# Minibinder design against a DUF1273 domain-containing protein

The target is a DUF1273 domain-containing protein from a Clostridiales bacterium.

Target sequence: MKTCCFIGHRNVEGTPELRERLKDVVRRLITEKGVSRFLFGSKSLFDDLCHEVVTKLREEYPQIRRVYVRTYYTELGEQYTKYLLKSYEDTYLPEGVEKAGRAAYVERNQEMIKASEYCVFYYDENYKPKERKYSRRNLTYYQPKSGTEVAYEYAKRKGKEIINLKVGECELKS

Starting binder sequence: SREERRRKLREVRKLAREAARGGFSRKDVRSFMEFLFEENGLEDLPPVMERMYDRVEEEAEEEDQ

Structure prediction before any mutation:
């Protein structure tokens, strides 16, 4: 069983061109690389696009599984799990993420990358995250690297095969 | 009953608020809320759901200010 995760900037415009490139990449991961498990980490626009593409491809490849990897939402409980399982075959909260606090999104992304042989990104190296809104608890907070950038660097350090949809032609390595 | 319905609506509102605060897109908050209404036998109250959705999103935007 081979696994692919999806990570990208929150606000990705789902143009017809991007959708076709994504569909081609995912189909080739299924047919050429034997990927049968796809991991999703958020409900962002990029994740929604990926979920739509994979869901449609399940009509041709019913063996593939959609897995939602959660951060902690302990207050949402069982009803959130039921809700997710209407659109995913499985969902889980990685060990350690529940206690990660503000690092939960970073930890969740790293767990997804570790579990995957292939990482499909939408990452723009020129992207600057919006300034964080001030809160009274966090007035001295620095503007960090984007979560997508942190994840991308992690995937590279772990030697994962990366396909970045932002940077043109997306050929799989043989 | 009317009292049971009010209790269910309070619980749904609580869950929807947590989803909106958790960074769900507007589409996903709405989808989750529709699911919650169905699960609680409230699908016959569309105007109530619409007002709740509007309120939940307004509150989440105010907290981001």

All structures and binding effects described here are predicted by computation, and none has been measured.

1. Mutating binder glutamate 18 to alanine, aspartate 28 to isoleucine and phenylalanine 32 to arginine makes predicted binding far weaker, with no reliable placement on the target. Phe32 originally lies against target Leu76, Tyr80 and Tyr83. A charge probably suits that largely nonpolar patch poorly, although the other mutations may contribute. The starting design remains the reference, the best design so far.

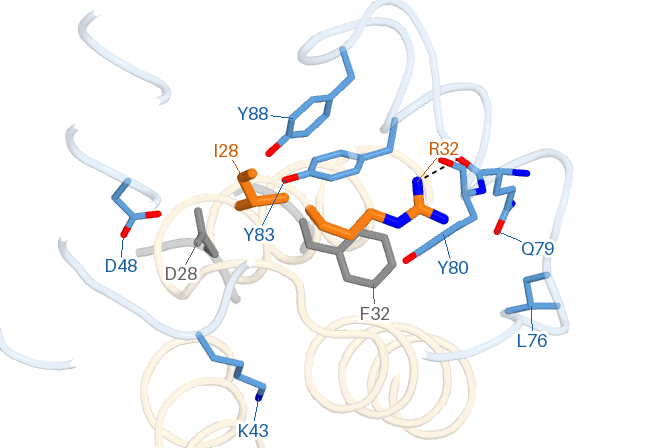
Binder phenylalanine 32 to arginine and aspartate 28 to isoleucine near target Lys43, Leu76, Tyr80 and Tyr83, with old side chains gray, new ones orange and target residues blue. The close-ups each come from a single predicted structure, whose polar contacts are dashed; the description keeps to bonds found in a majority of the models.

2. With glutamate 18 to valine, phenylalanine 24 to histidine and serine 31 to glycine, the modelled interface improves. Val18 still touches target Leu76, while His24 keeps the contact with target Tyr80 and adds a hydrogen bond to it. Gly31 gives up a hydrogen bond to target Tyr83. Their separate effects are unknown, and all three enter the reference.

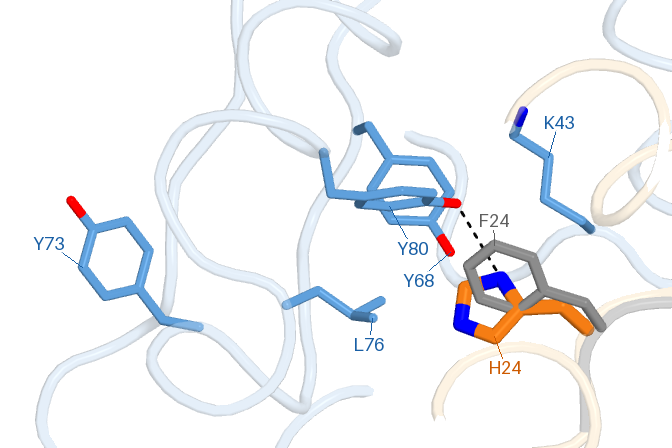
Phenylalanine 24 to histidine, near target Tyr73, Leu76 and Tyr80.

3. Changing phenylalanine 35 to isoleucine leaves predicted binding much weaker and the binder's placement uncertain. The ring, on the binder's second helix, rests against target Lys82, Tyr83 and Lys86. Isoleucine is also hydrophobic, so the ring's reach and flat face seem to matter. Phe35 stays.

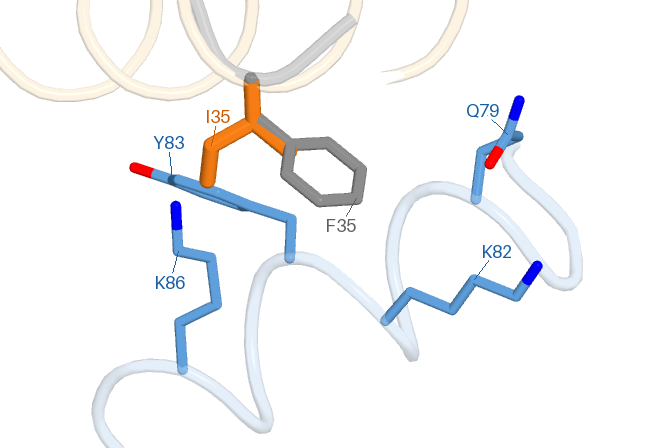
Phenylalanine 35 to isoleucine, overlaid on the earlier pose beside target Lys82, Tyr83 and Lys86.

4. The modelled interface deteriorates with leucine 15 to methionine, glycine 22 to alanine and aspartate 28 to glutamine. Met15 keeps the same partners, and Ala22 gains contacts with target Tyr72 and Tyr105. Gln28 loses aspartate's salt bridge to target Lys43 and hydrogen bond to target Tyr80, possibly outweighing those gains. None is kept.

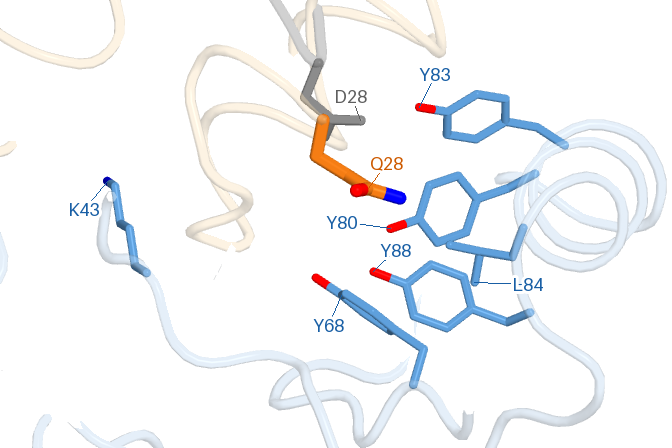
Aspartate 28 to glutamine, near target Lys43, Tyr80 and Tyr83.

5. Glutamate 50 to glutamine leaves predicted binding about the same. Neither side chain makes lasting target contact from this position on the binder's third helix, which probably explains why the charge matters little. The reference stands.

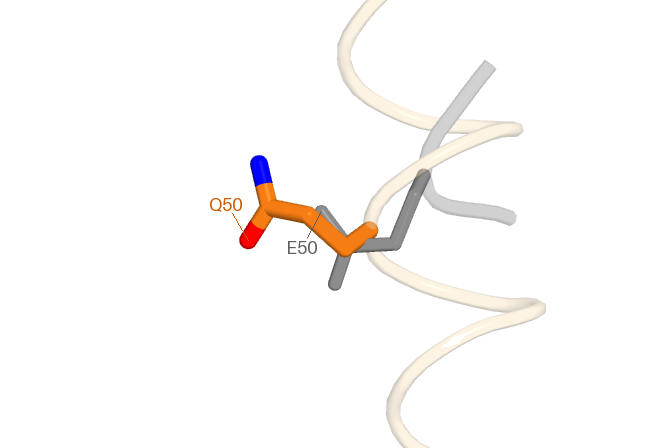
Glutamate 50 to glutamine, with no target residue close enough to draw.

6. For lysine 27 to arginine, predicted binding is stronger. In the reference, this second-helix lysine has no steady partner. The binder shifts, and arginine meets target Leu45 and forms a salt bridge with target Asp48. Its broad guanidinium group may engage the carboxylate more readily than lysine's amine. Arg27 is carried forward.

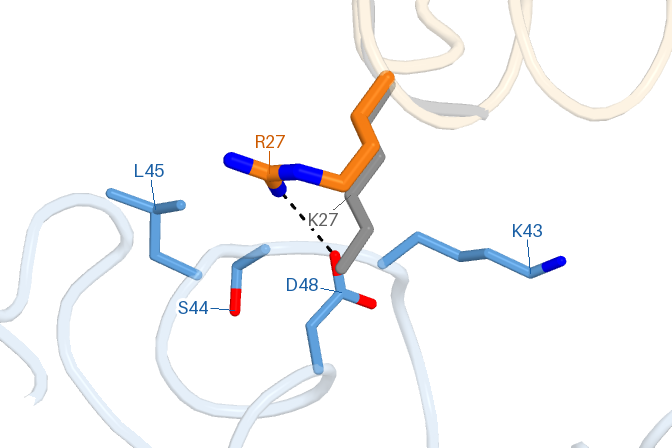
Lysine 27 to arginine near target Leu45 and Asp48, with the old binder overlaid on the new pose.

7. Predicted binding is weaker after serine 25 to aspartate. This loop position comes closer to target Lys43, but the binder moves and its Leu15 loses contact with target Gln79. A negative charge may be unwelcome so near the binder's salt bridge to target Asp48. The mutation is dropped.

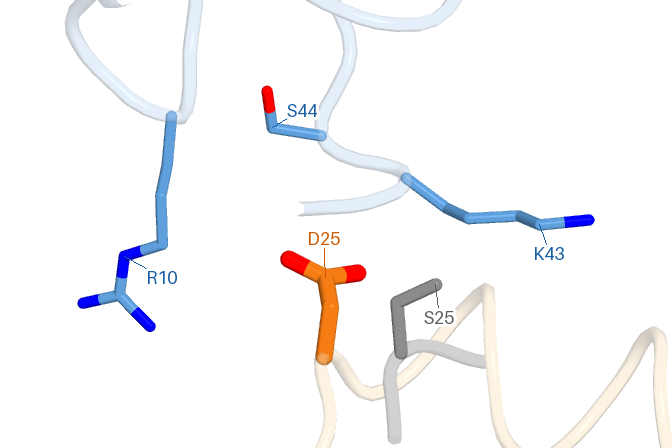
Serine 25 to aspartate, near target Arg10, Lys43 and Ser44.

8. On mutating glycine 23 to tryptophan, the modelled interface deteriorates. Glycine only grazes target Tyr73, whereas tryptophan reaches target Lys43, Leu76 and Tyr80. However, the binder shifts, and its His24 and Asp28 lose contacts with that same Tyr80. The bulky ring appears to displace useful neighbours, and Gly23 stays.

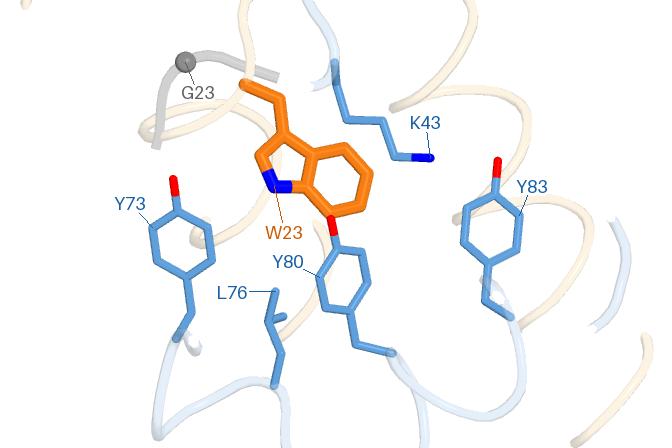
Glycine 23 to tryptophan near target Lys43, Leu76 and Tyr80, with the old binder overlaid on the new pose.

9. Phenylalanine 32 to asparagine makes predicted binding far weaker, and no dependable binding arrangement emerges. The reference's ring spans target Leu76, Gln79, Tyr80 and Tyr83, a surface that a small polar amide presumably cannot cover. Phe32 is retained.

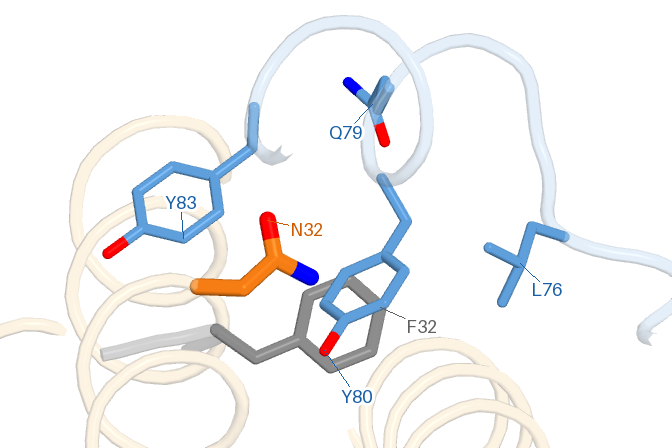
Phenylalanine 32 to asparagine, near target Leu76, Gln79, Tyr80 and Tyr83.

10. The modelled interface improves with alanine 19 to leucine. Alanine, on the binder's first helix, touches target Leu76, while leucine reaches target Tyr72 and Tyr80, plausibly filling space beside their rings. The binder also resettles, and its Arg27 gains a salt bridge to target Glu52. This variant becomes the reference.

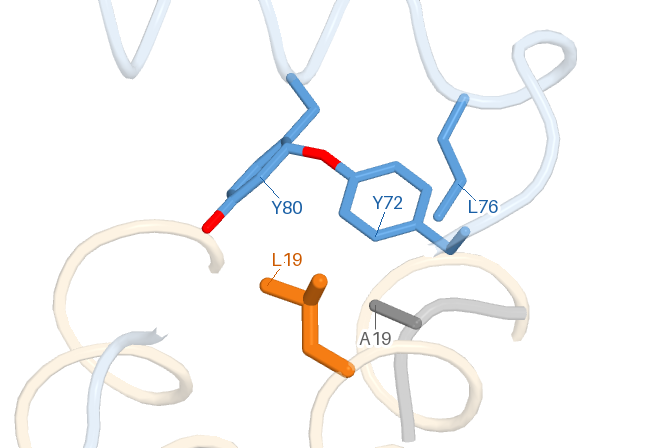
Alanine 19 to leucine, near target Tyr72, Leu76 and Tyr80.

11. Combining glycine 22 to alanine, serine 25 to threonine and aspartate 28 to histidine makes predicted binding stronger. Ala22 touches target Tyr73 and makes a backbone hydrogen bond with target Lys43. Thr25 keeps serine's hydrogen bond to target Asp48 and nestles against target Ser44 and Leu45. His28 gives up the salt bridge to target Lys43, but lies against target Tyr68 and Tyr80 and still hydrogen-bonds to the latter. This closer fit may offset the lost bridge, though no mutation can be credited alone. All three are adopted.

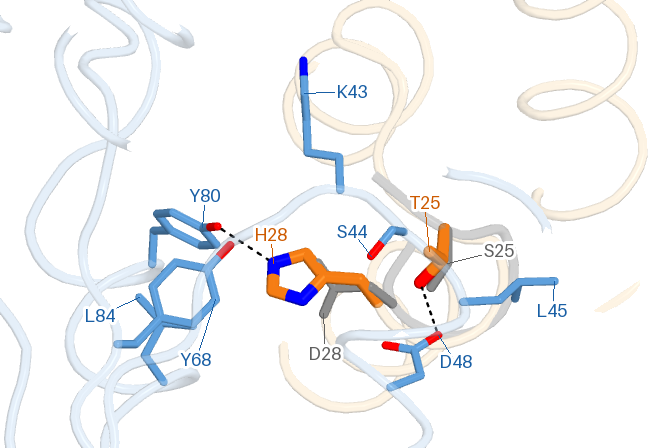
Aspartate 28 to histidine and serine 25 to threonine, near target Leu45, Asp48, Tyr68 and Tyr80.

12. Together, glutamate 11 to arginine, phenylalanine 32 to tryptophan and proline 47 to glycine leave the modelled interface about as good as before. Binder positions 11 and 47 have no steady target contact. Trp32 keeps phenylalanine's partners and adds target Gln79, which binder Leu36 loses, perhaps an even exchange. The reference is unchanged.

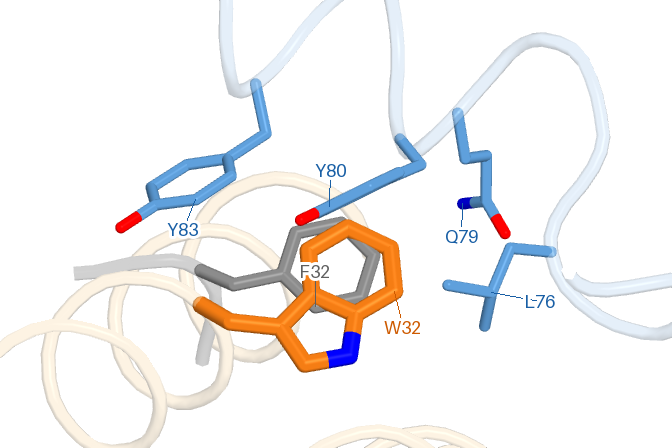
Phenylalanine 32 to tryptophan, near target Leu76, Gln79, Tyr80 and Tyr83.

13. With glycine 23 to aspartate, phenylalanine 32 to methionine and phenylalanine 35 to glutamate, the modelled interface deteriorates sharply and the binder cannot be placed reliably. Gly23 had offered a backbone hydrogen bond to target Arg10, and both rings had contacted target Tyr83. Losing the rings is a likely cause, but the effects cannot be separated. The variant is set aside.

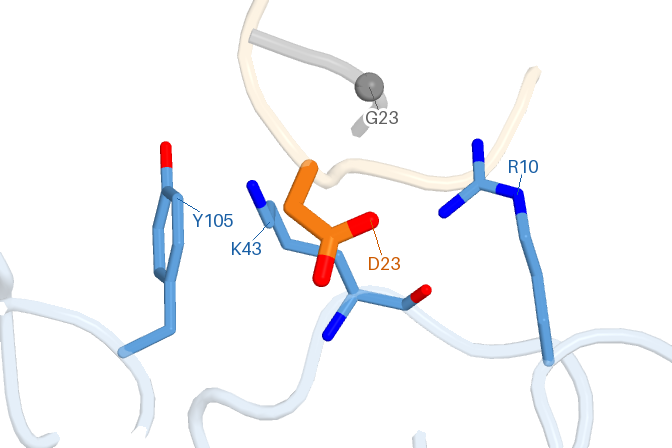
Glycine 23 to aspartate, overlaid on the earlier pose near target Arg10, Lys43 and Tyr105.

14. Predicted binding holds level with arginine 5 to valine, arginine 6 to methionine and phenylalanine 32 to tryptophan. The first two positions have no lasting target partner. Trp32 again takes over the contact with target Gln79 from binder Leu36, suggesting that the larger ring fits without adding much. Nothing is carried forward.

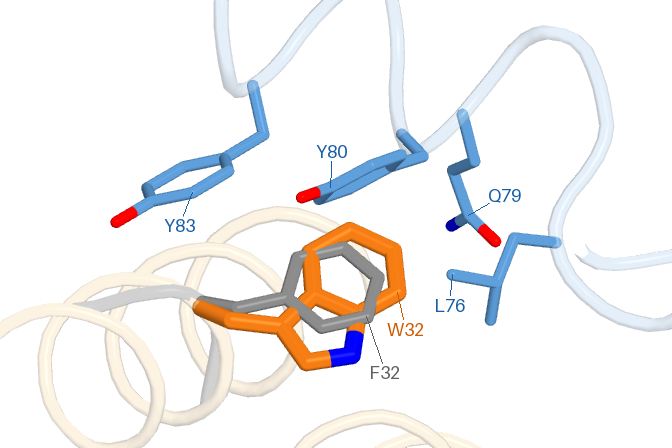
Phenylalanine 32 to tryptophan, beside target Leu76, Gln79, Tyr80 and Tyr83.

15. Shortening glutamate 38 to aspartate has little effect on predicted binding. The salt bridge from this second-helix position to target Lys86 disappears, as do hydrogen bonds from binder Arg27 and Phe32. The bridge therefore seems dispensable, though the reference keeps Glu38.

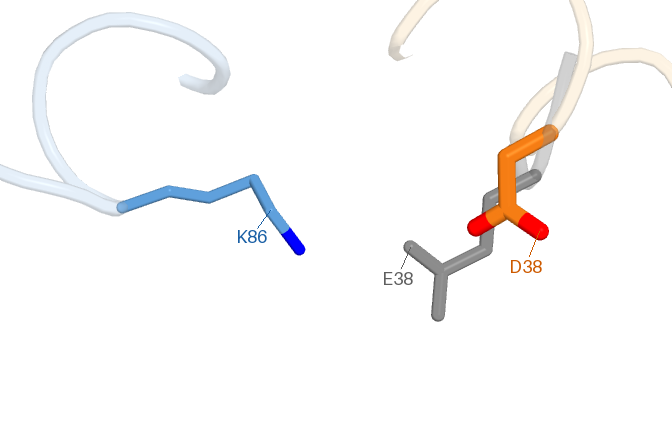
Glutamate 38 to aspartate, beside target Lys86.

16. After aspartate 64 to alanine, predicted binding is essentially unchanged. Neither residue engages the target from this position near the binder's C-terminus, and minor contact losses elsewhere have no evident cost. Asp64 stays.

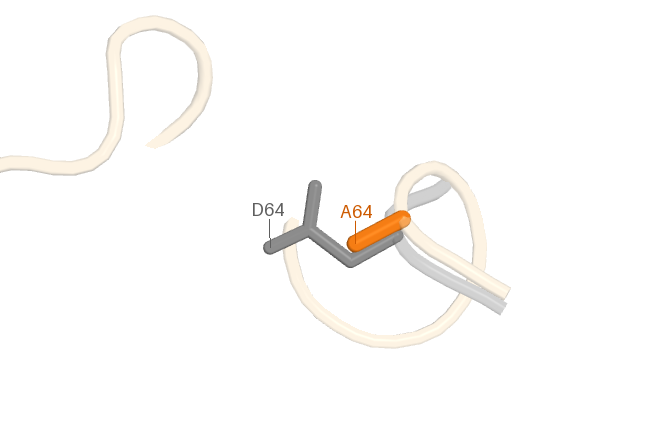
Aspartate 64 to alanine, with no target residue close enough to draw.

17. Alanine 22 to phenylalanine makes predicted binding weaker. The backbone hydrogen bond with target Lys43 and the contact with target Tyr73 both persist, and binder His24 and His28 even gain contacts, so the contacts do not explain the decline. The reference keeps Ala22.

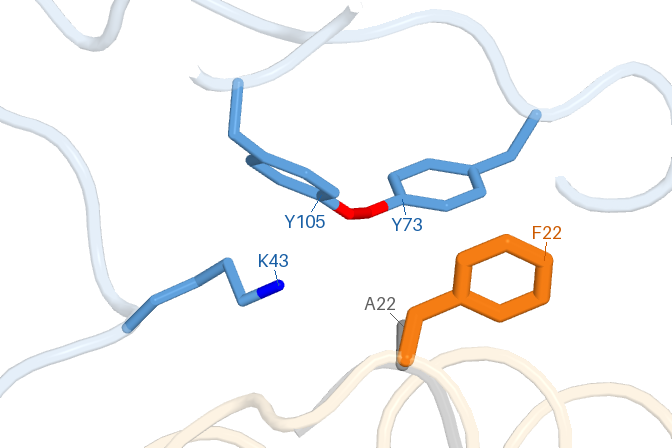
Alanine 22 to phenylalanine, near target Lys43, Tyr73 and Tyr105.

18. For phenylalanine 32 to tyrosine, phenylalanine 35 to glycine and leucine 36 to valine, predicted binding is far weaker, without a trustworthy placement. The original side chains cover the target from Leu76 to Lys86. Removing the ring at binder position 35 could suffice, given the isoleucine result, so Tyr32 cannot be judged separately. The variant is not adopted.

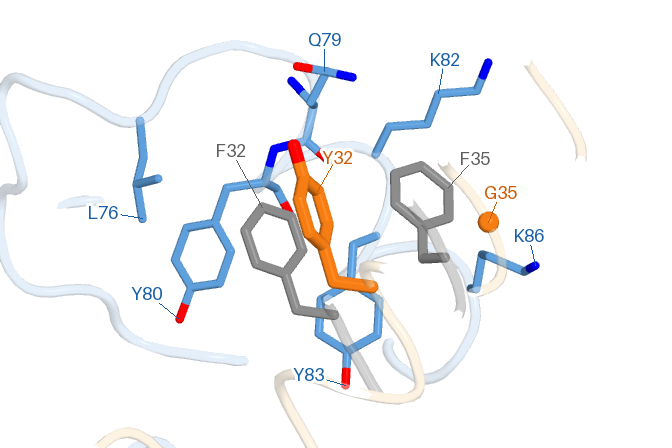
Phenylalanine 32 to tyrosine and phenylalanine 35 to glycine, overlaid on the earlier pose near target Leu76, Tyr80, Tyr83 and Lys86.

The best design overall is variant 11, with a confidently modelled interface and far stronger predicted binding than the start. It carries Val18, Leu19, Ala22, His24, Thr25, Arg27, His28 and Gly31.

Final binder sequence: SREERRRKLREVRKLARVLARAGHTRRHVRGFMEFLFEENGLEDLPPVMERMYDRVEEEAEEEDQ

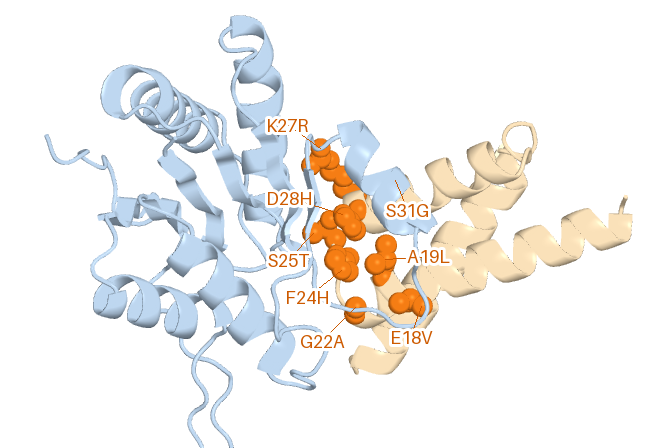
The final complex, with the target pale blue, the binder pale orange and side chains that differ from the start as orange spheres.

The predictions favor large aromatic rings at binder positions 32 and 35, covering target Leu76, Tyr80 and Tyr83 and flanking target Lys82 and Lys86. Phenylalanine suits both, and tryptophan is tolerated at 32. They also favor leucine at binder position 19 against the target's tyrosines, and arginine at 27 paired with target Asp48. Binder Val18, Ala22, His24, Thr25 and His28 add close contacts and hydrogen bonds, but each is supported only as part of a combination.

The models argue against a small polar residue at binder position 32, losing the ring at 35, bulky aromatics at 22 or 23, and aspartate at 25. Mutations away from the interface make little predicted difference, and extra contacts do not by themselves mean stronger predicted binding.